# A nanobody against a Weissella IrrE-like domain

Our starting design is a nanobody that rests all three CDR loops, and part of its framework, against strands and loops of its target, an IrrE N-terminal-like domain-containing protein from Weissella.

Here is the target: MEECYLDLIRDLYRKSDTELFLSEKLSSETPSFYDPIKNKAVINSNYHKKHGYIGFACIHELGHGENRNKFPFAIRPFNEYDGSDSAERAANEFAINAYLHHHFENGGRKNWKEVIDTYDIPYSLDYLVIELMNDRK

And here is the starting nanobody: QVQLVESGGGLVQAGGSLRLSCAASGSTSSIHFMGWYRQAPGKERELVAAISFIFDSTYYADSVKGRFTISRDNAKNTVYLQMNSLKPEDTAVYYCAATSLAERKLYWGQGTQVTVSS

Backbone model:
């Protein structure tokens, strides 16, 4: 599991201007986040040991960094699901597209459930994996 | 849930100073960013200053750099905006905002009016 995407995560951050920062000091209830002031993806290892999805979180928060010029500074009103918060949806699309590209480059089948299981994507995003997979040619 | 209450607005002559306060209450342990936005009549709301509680780092809009200072009081869950050398162009309603990381939600205060007369 971890082996199939660790090199992908390292490569994505190496090519970006966004810093990956692993924290071992934050509460296990504090989710990972993107710090737009520092252009840092702050990944809380305590949170993900308890709740999972560390790989997806790494790429999701990088998506905020890659999209930083497309959206207002991150402290803005919203709390809508990804469909109505364009910045969160864009970060999810960035992460899922990165995983889909990696999956097919490595001979993966066009099977959305396999992608979710392989990359440990949150199941609540199955609709977006399906949508983005069907949009590929 | 988080409630934000601004205070310290008012009328001041150009060149003067004001200090805005924003007190956070409720589920404040999940707040990692706080900041100040402003909205002048007929204009869009703009970010003025922000502070990260994680890195204790600050952001300022170019229009206020060197004149405004954001700071926090950890013991009171309160942030301040010290506004010096005020200009008529700083006239706006100033809103406190806070980001809850656990909820991925942005909270807003009710706003406080700042009016700078020439």
């Amino acid at each position: 599991m971890e082996e199939c995407y660790l090199d992908l995560i390292r490569d994505l951050y190496r090519k970006s201007d966004t810093e990956l920062f692993l924290s071992e000091k934050l509460s296990s209830e504090t989710p990972s986040f993107y710090d737009p002031i520092k252009n840092k993806a702050v990944i809380n290892s305590n949170y993900h040991k308890k709740h999972g999805y560390i790989g997806f979180a790494c790429i999701h928060e990088l998506g905020h960094g890659e999209n930083r010029n497309k959206f207002p500074f991150a402290i803005r009103p919203f709390n809508e699901y990804d469909g109505s918060d364009s910045a969160e949806r864009a970060a999810n699309e960035f992460a899922i597209n990165a995983y889909l590209h990696h999956h097919f480059e490595n001979g993966g089948r066009k099977n959305w459930k396999e992608v979710i299981d392989t990359y440990d994507i949150p199941y609540s995003l199955d609709y977006l994996v399906i949508e983005l997979m069907n949009d590929r040619k | 849930q988080v409630q934000l209450v601004e205070s310290g607005g008012g009328l001041v002559q150009a060149g003067g100073s004001l200090r805005l306060s924003c007190a956070a209450s409720g589920s404040t342990s999940s707040i990692h960013f706080m900041g100040w936005y402003r909205q002048a009549p007929g204009k869009e709301r703009e970010l003025v200053a922000a502070i990260s509680f994680i890195f204790d780092s600050t952001y300022y809009a170019d229009s206020v750099k060197g004149r405004f200072t954001i700071s926090r009081d950890n013991a009171k869950n309160t942030v301040y905006l010290q506004m010096n050398s005020l200009k008529p162009e700083d006239t706006a309603v100033y809103y406190c905002a806070a980001t809850s990381l656990a909820e991925r939600k942005l909270y807003w205060g009710q706003g406080t009016q700042v009016t700078v007369s020439s």

Every structure and every effect on binding that we discuss comes from computation, not experiment. Numbering runs sequentially along each chain, without an antibody scheme.

In CDR2, Phe55 lies against the target's Phe21, Asp35, Lys38, Lys40 and Val42. Both chains have a Phe33, and the binder's, in CDR1, meets the target's along with Asp35, Pro36 and Ile37. In CDR3, Leu101 touches target Thr30 and Phe33, while Arg104 forms a salt bridge with target Glu61. Framework residues cover a target loop bearing Phe73, Ile75 and Pro77.

Swaps are always in the nanobody, and each mutant is built from, and compared with, the running best.

## CDR2 and the target's strands

We begin with leucine in place of Ser52 and tyrosine in place of Phe55. The pair is predicted to weaken binding. Ser52 only grazes target Asp35 and Ile37, whereas Phe55 is well surrounded. The mutant has no reliable pose, so we can only suspect that the added bulk or hydroxyl fits poorly.

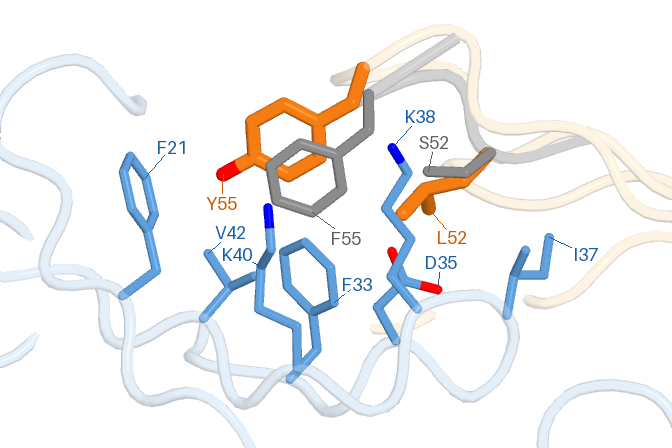
Tyrosine in place of Phe55 and leucine in place of Ser52, near target Phe21, Asp35 and Ile37, with old side chains gray, new ones orange and target residues blue. These views use one predicted model apiece and draw its polar contacts as dashes; the discussion ignores those that don't recur across predictions.

Next comes glycine in place of both Phe55 and Leu101. This mutant is predicted to bind more weakly, and it cannot be placed with confidence. Glycine has no side chain, so it presumably gives up the packing around target Phe21 and Phe33 while making both loops more flexible.

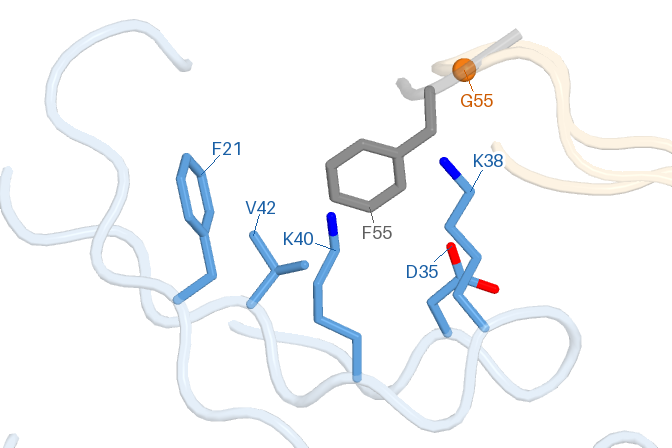
Glycine in place of Phe55, beside target Phe21, Lys38, Lys40 and Val42.

Now take leucine in place of Ile54, glycine in place of Phe55 and asparagine in place of Tyr59. The combination is predicted to be deleterious. Beforehand, Ile54 touches target Phe33, and Tyr59 skims target Ile37 and Phe73; afterwards, the pose is uncertain. Losing the Phe55 ring is again a plausible cause, though it is not isolated.

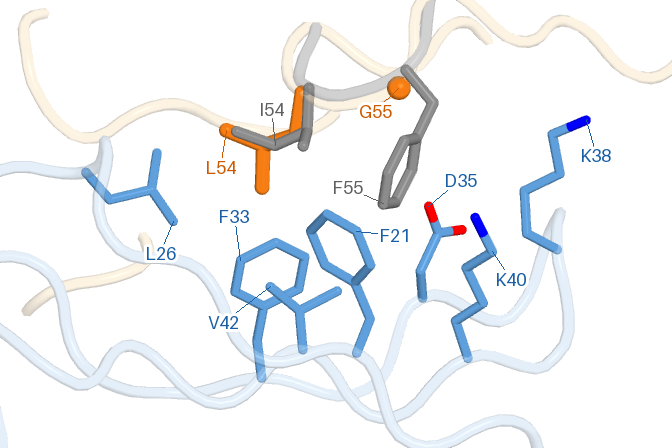
Glycine in place of Phe55 and leucine in place of Ile54, laid onto the earlier pose near target Phe21, Phe33 and Val42.

## Around the target's Phe33 and Asp35

With isoleucine in place of the binder's Phe33 and tyrosine in place of Leu101, the nanobody is predicted to bind more tightly. Ile33 gives up the ring's contacts and touches target Ile75 instead. Tyr101 keeps target Phe33 and trades Thr30 for Pro77, a natural partner for an aromatic ring. Elsewhere, binder Tyr59 and Thr99 settle against target Phe73 and Ile75, respectively. We cannot divide the credit, and both swaps enter the running best.

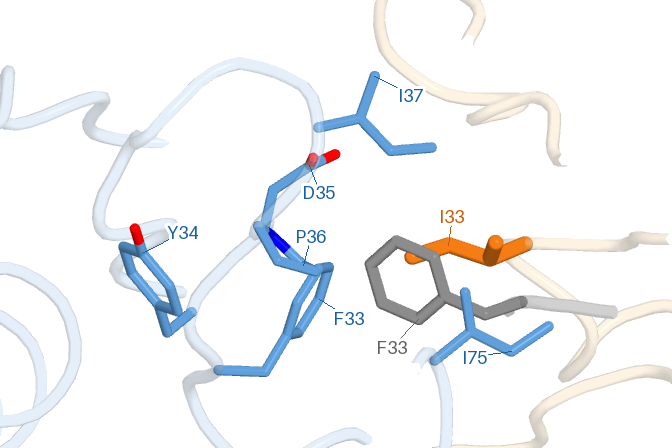
Isoleucine in place of binder Phe33, with target Phe33, Pro36, Ile37 and Ile75.

What about threonine in place of Ser52 and leucine in place of Ser100? Together they are predicted to diminish binding sharply. In the running best, Ser52 hydrogen-bonds to target Asp35, while Ser100 in CDR3 hardly reaches target Pro77. Threonine's extra methyl might disturb that bond, but there is no dependable pose to confirm it.

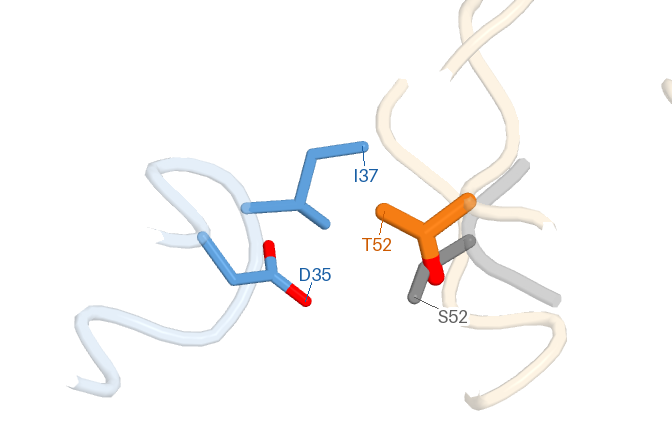
Threonine in place of Ser52, next to target Asp35 and Ile37.

In CDR1 we next have methionine in place of His32 and phenylalanine in place of Ile33. This is predicted to strengthen binding. Where histidine only brushes the surface, the flexible, nonpolar Met32 lies against target Leu26 and Phe33. The restored ring recovers its original contacts and also reaches target Ile75. Binder Tyr101 gains target Pro31, although binder Ile54 loses target Leu26. This becomes the running best, and it suggests that the earlier gain owes more to Tyr101 than to Ile33.

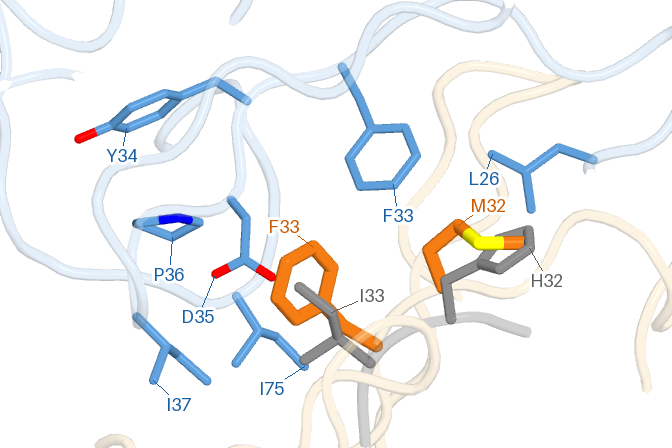
Phenylalanine in place of Ile33 and methionine in place of His32, with target Leu26, Phe33, Pro36 and Ile75.

## Along the target's Ile37 and Phe73

Glutamate in place of Ser30, with phenylalanine in place of Tyr59, is predicted to be neutral. Glu30 in CDR1 turns a glancing contact with target Thr30 into a hydrogen bond, without evident benefit. Phe59 covers target Ile37 and Phe73 as tyrosine does, so the hydroxyl seems dispensable. Neither swap is kept.

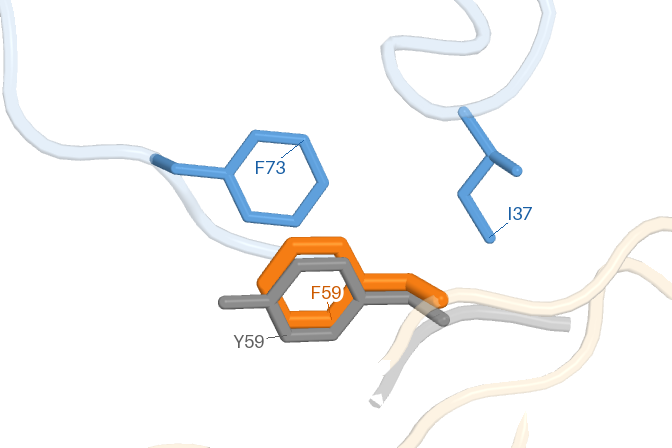
Phenylalanine in place of Tyr59, beside target Ile37 and Phe73.

Consider aspartate in place of Ser52, lysine in place of Ser57 and valine in place of Thr99. This mutant is predicted to bind far more weakly, and its placement is unresolved. Asp52 would put a negative charge beside target Asp35, and Lys57 a positive one beside target Lys38. Valine lacks the hydroxyl of Thr99, a residue that hydrogen-bonds to the backbone of target Ile75 and touches Arg76. Any of these could contribute.

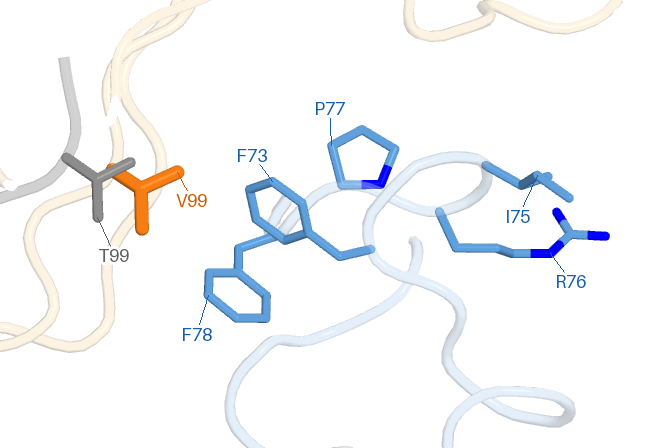
Valine in place of Thr99, near target Ile75, Arg76 and Pro77.

Threonine in place of Ser57 and alanine in place of Tyr59 are predicted to be strongly deleterious. No trustworthy pose emerges. Alanine is probably too short to cover target Ile37 and Phe73, and a branched residue at 57 may crowd target Lys38.

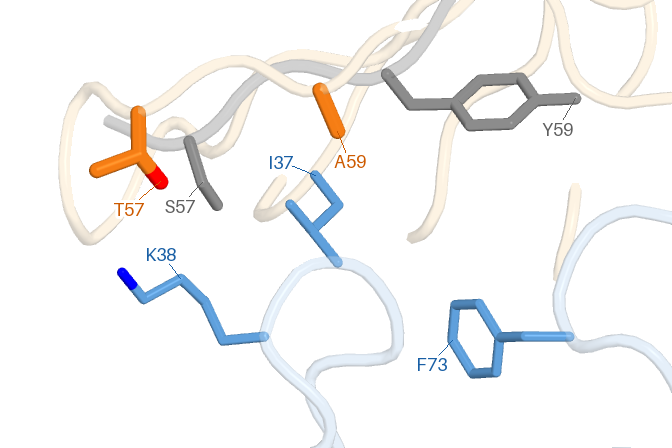
Threonine in place of Ser57 and alanine in place of Tyr59, with target Ile37, Lys38 and Phe73.

Another mutant carries valine in place of Met32, leucine in place of Tyr59 and histidine in place of Tyr101. It is predicted to bind more weakly. Leu59 preserves the contacts with target Ile37 and Phe73. Val32 and His101 both keep target Phe33, but lose target Leu26 and Pro31, respectively, which points to shorter reach as the likely cost.

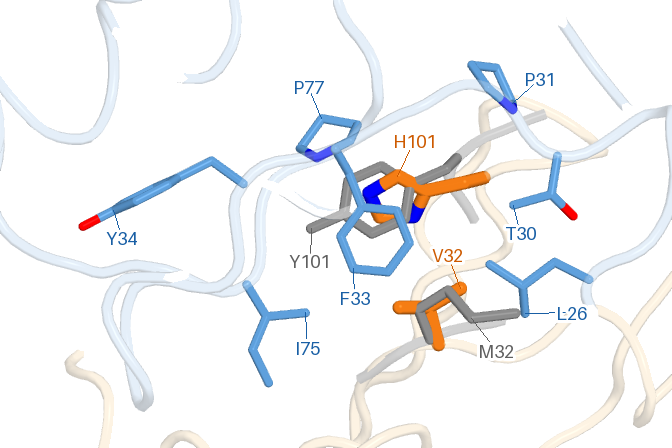
Histidine in place of Tyr101 and valine in place of Met32, near target Leu26, Pro31 and Phe33.

## CDR3 and the target loop around Ile75

Leucine in place of Ile51 and valine in place of Ala97 are predicted to leave binding about the same. Before and after, these positions make only marginal contact with target Ile37 and Ile75, respectively. Binder Tyr101 slips off target Pro31, so that contact alone may count for little. The running best stays.

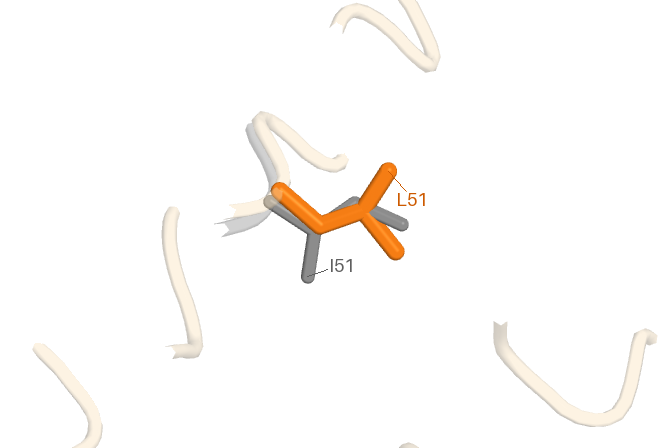
Leucine in place of Ile51, with no target residue close enough to draw.

Now we have methionine in place of Ile51 and serine in place of Thr99. These swaps are predicted to weaken binding greatly. Position 51 remains peripheral. Ser99, despite its hydroxyl, loses the bond to the backbone of target Ile75 and the contact with Arg76. Binder Met32 also loses target Leu26, and the two Phe33 rings part. Threonine's methyl may help orient this region, although an internal effect of Met51 remains possible.

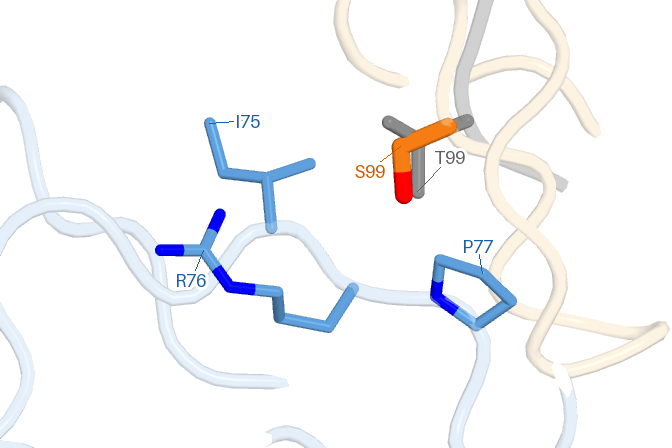
Serine in place of Thr99, beside target Ile75, Arg76 and Pro77.

Take leucine in place of Phe53, alanine in place of Ser57 and arginine in place of Leu106. The trio is predicted to boost binding. Leu106 simply rests against target Ile75 and Arg76; arginine hydrogen-bonds to the Ile75 backbone, lies along Pro77 and forms a salt bridge with Glu80. Ala57 adds target Ile37 to its Lys38 contact, position 53 has no lasting contact either way, and binder Ile54 loses target Val42. Arginine offers the most persuasive explanation, but it is not tested alone. All three swaps join the running best.

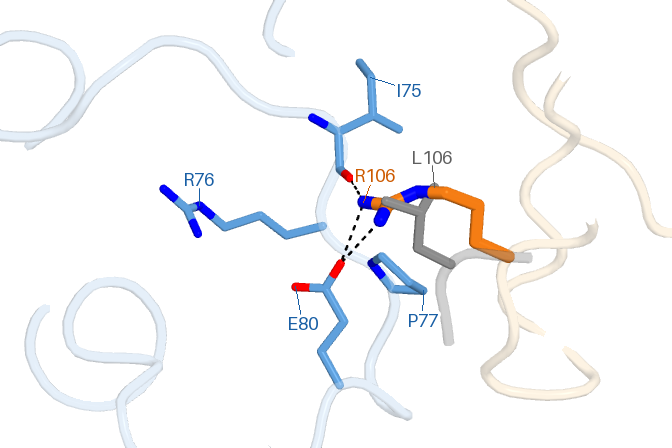
Arginine in place of Leu106, with target Ile75, Arg76, Pro77 and Glu80.

## From the target's Pro77 to its Phe21

Next are tyrosine in place of binder Phe33, leucine in place of Tyr101 and tyrosine in place of Arg104. This set is predicted to diminish binding markedly. Tyr33 keeps its packing and even adds a hydrogen bond to target Asp35. But Leu101 exchanges target Pro31 and Pro77 for Thr30, and position 104 moves from target Phe78 and Asn79 to Pro77 and Glu88. Binder Thr99 and Arg106 both lose target Pro77, suggesting that CDR3 sits less well.

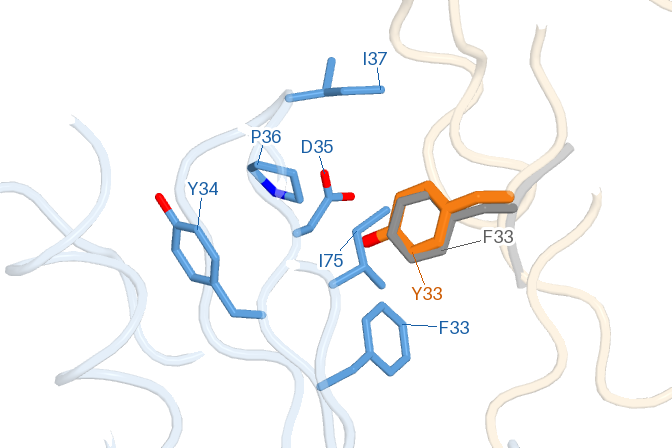
Tyrosine in place of binder Phe33, near target Phe33, Asp35, Ile37 and Ile75.

With serine in place of Ala102 and tyrosine in place of Arg106, the mutant is predicted to bind much more weakly. Tyr106 touches target Ile75 and Pro77 but forms neither the salt bridge nor the backbone bond. Ser102 loses alanine's close fit against target Glu29 and Thr30, and binder Thr99 and Tyr101 leave target Pro77. New contacts, from binder Tyr37 to the backbone of target Ile75 and from binder Ile54 to target Phe33, apparently cannot compensate.

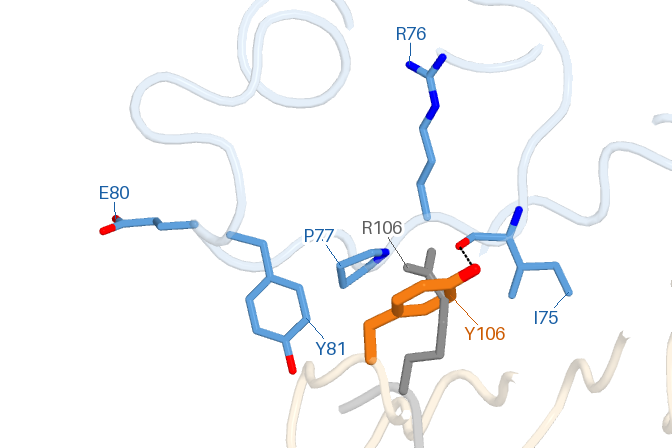
Tyrosine in place of Arg106, beside target Ile75, Pro77 and Glu80.

Leucine in place of both Ile54 and Tyr101 is predicted to be highly deleterious. Leu54 keeps target Phe21 and adds Val42. Leu101 keeps target Pro31 and Phe33 and gains Thr30, but again misses Pro77. Meanwhile, binder Thr99 loses target Ile75 and Pro77, and binder Phe33 loses target Ile37. We can infer that Tyr101 may help hold its neighbours in position.

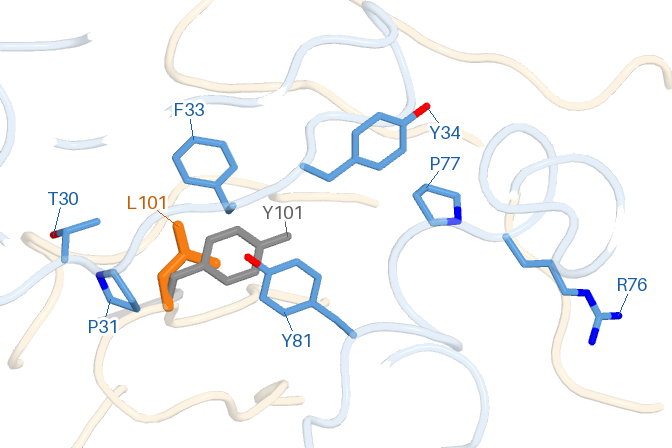
Leucine in place of Tyr101, with target Thr30, Pro31, Phe33 and Pro77.

Then come leucine in place of binder Phe33 and tyrosine in place of Phe55. They are predicted to weaken binding severely, and no convincing pose is found. Both original rings are broadly engaged around target Asp35, so either the lost aromatic face or the added hydroxyl could be responsible.

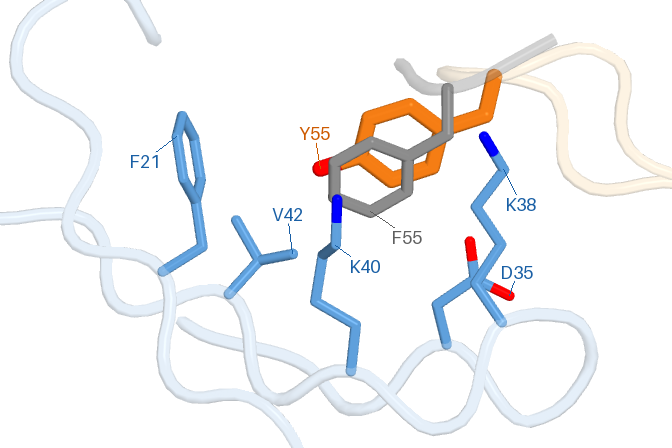
Tyrosine in place of Phe55, near target Phe21, Asp35, Lys40 and Val42.

## The whole interface

The best design overall carries methionine in place of His32, leucine in place of Phe53, alanine in place of Ser57, tyrosine in place of Leu101 and arginine in place of Leu106. It is predicted to bind far more tightly than the start, with a confidently modelled interface.

Its sequence is: QVQLVESGGGLVQAGGSLRLSCAASGSTSSIMFMGWYRQAPGKERELVAAISLIFDATYYADSVKGRFTISRDNAKNTVYLQMNSLKPEDTAVYYCAATSYAERKRYWGQGTQVTVSS

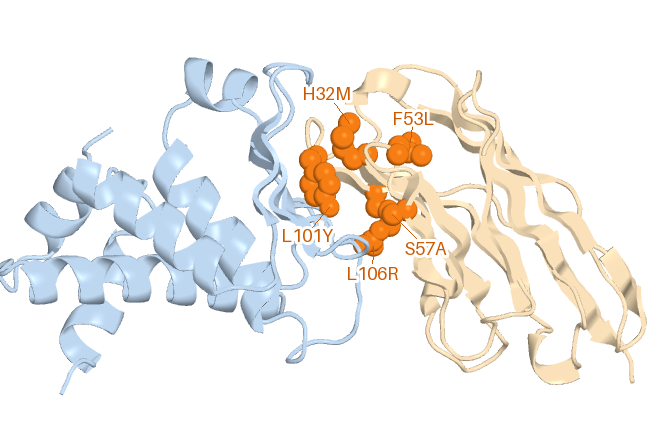
The final complex, with the target pale blue, the binder pale orange and side chains that differ from the start as orange spheres.

So what does this target want? Because the swaps come in groups, preferences at single positions are inferences. In CDR1 and CDR2, the predictions favor phenylalanines at 33 and 55 as broad anchors, and a long nonpolar residue at 32 that reaches target Leu26. They also favor serine at 52 bonding to target Asp35, a small residue at 57, and an aromatic ring at 59 over target Ile37 and Phe73.

In CDR3, they favor threonine at 99 against target Ile75, tyrosine at 101 spanning target Phe33 and Pro77, and arginine at 106 pairing with target Glu80, with binder Ala102 and Arg104 retained. They argue against enlarging binder position 52, shrinking 99, replacing Phe55 with glycine or tyrosine, placing like charges beside target Asp35 or Lys38, and drawing CDR3 away from target Pro77.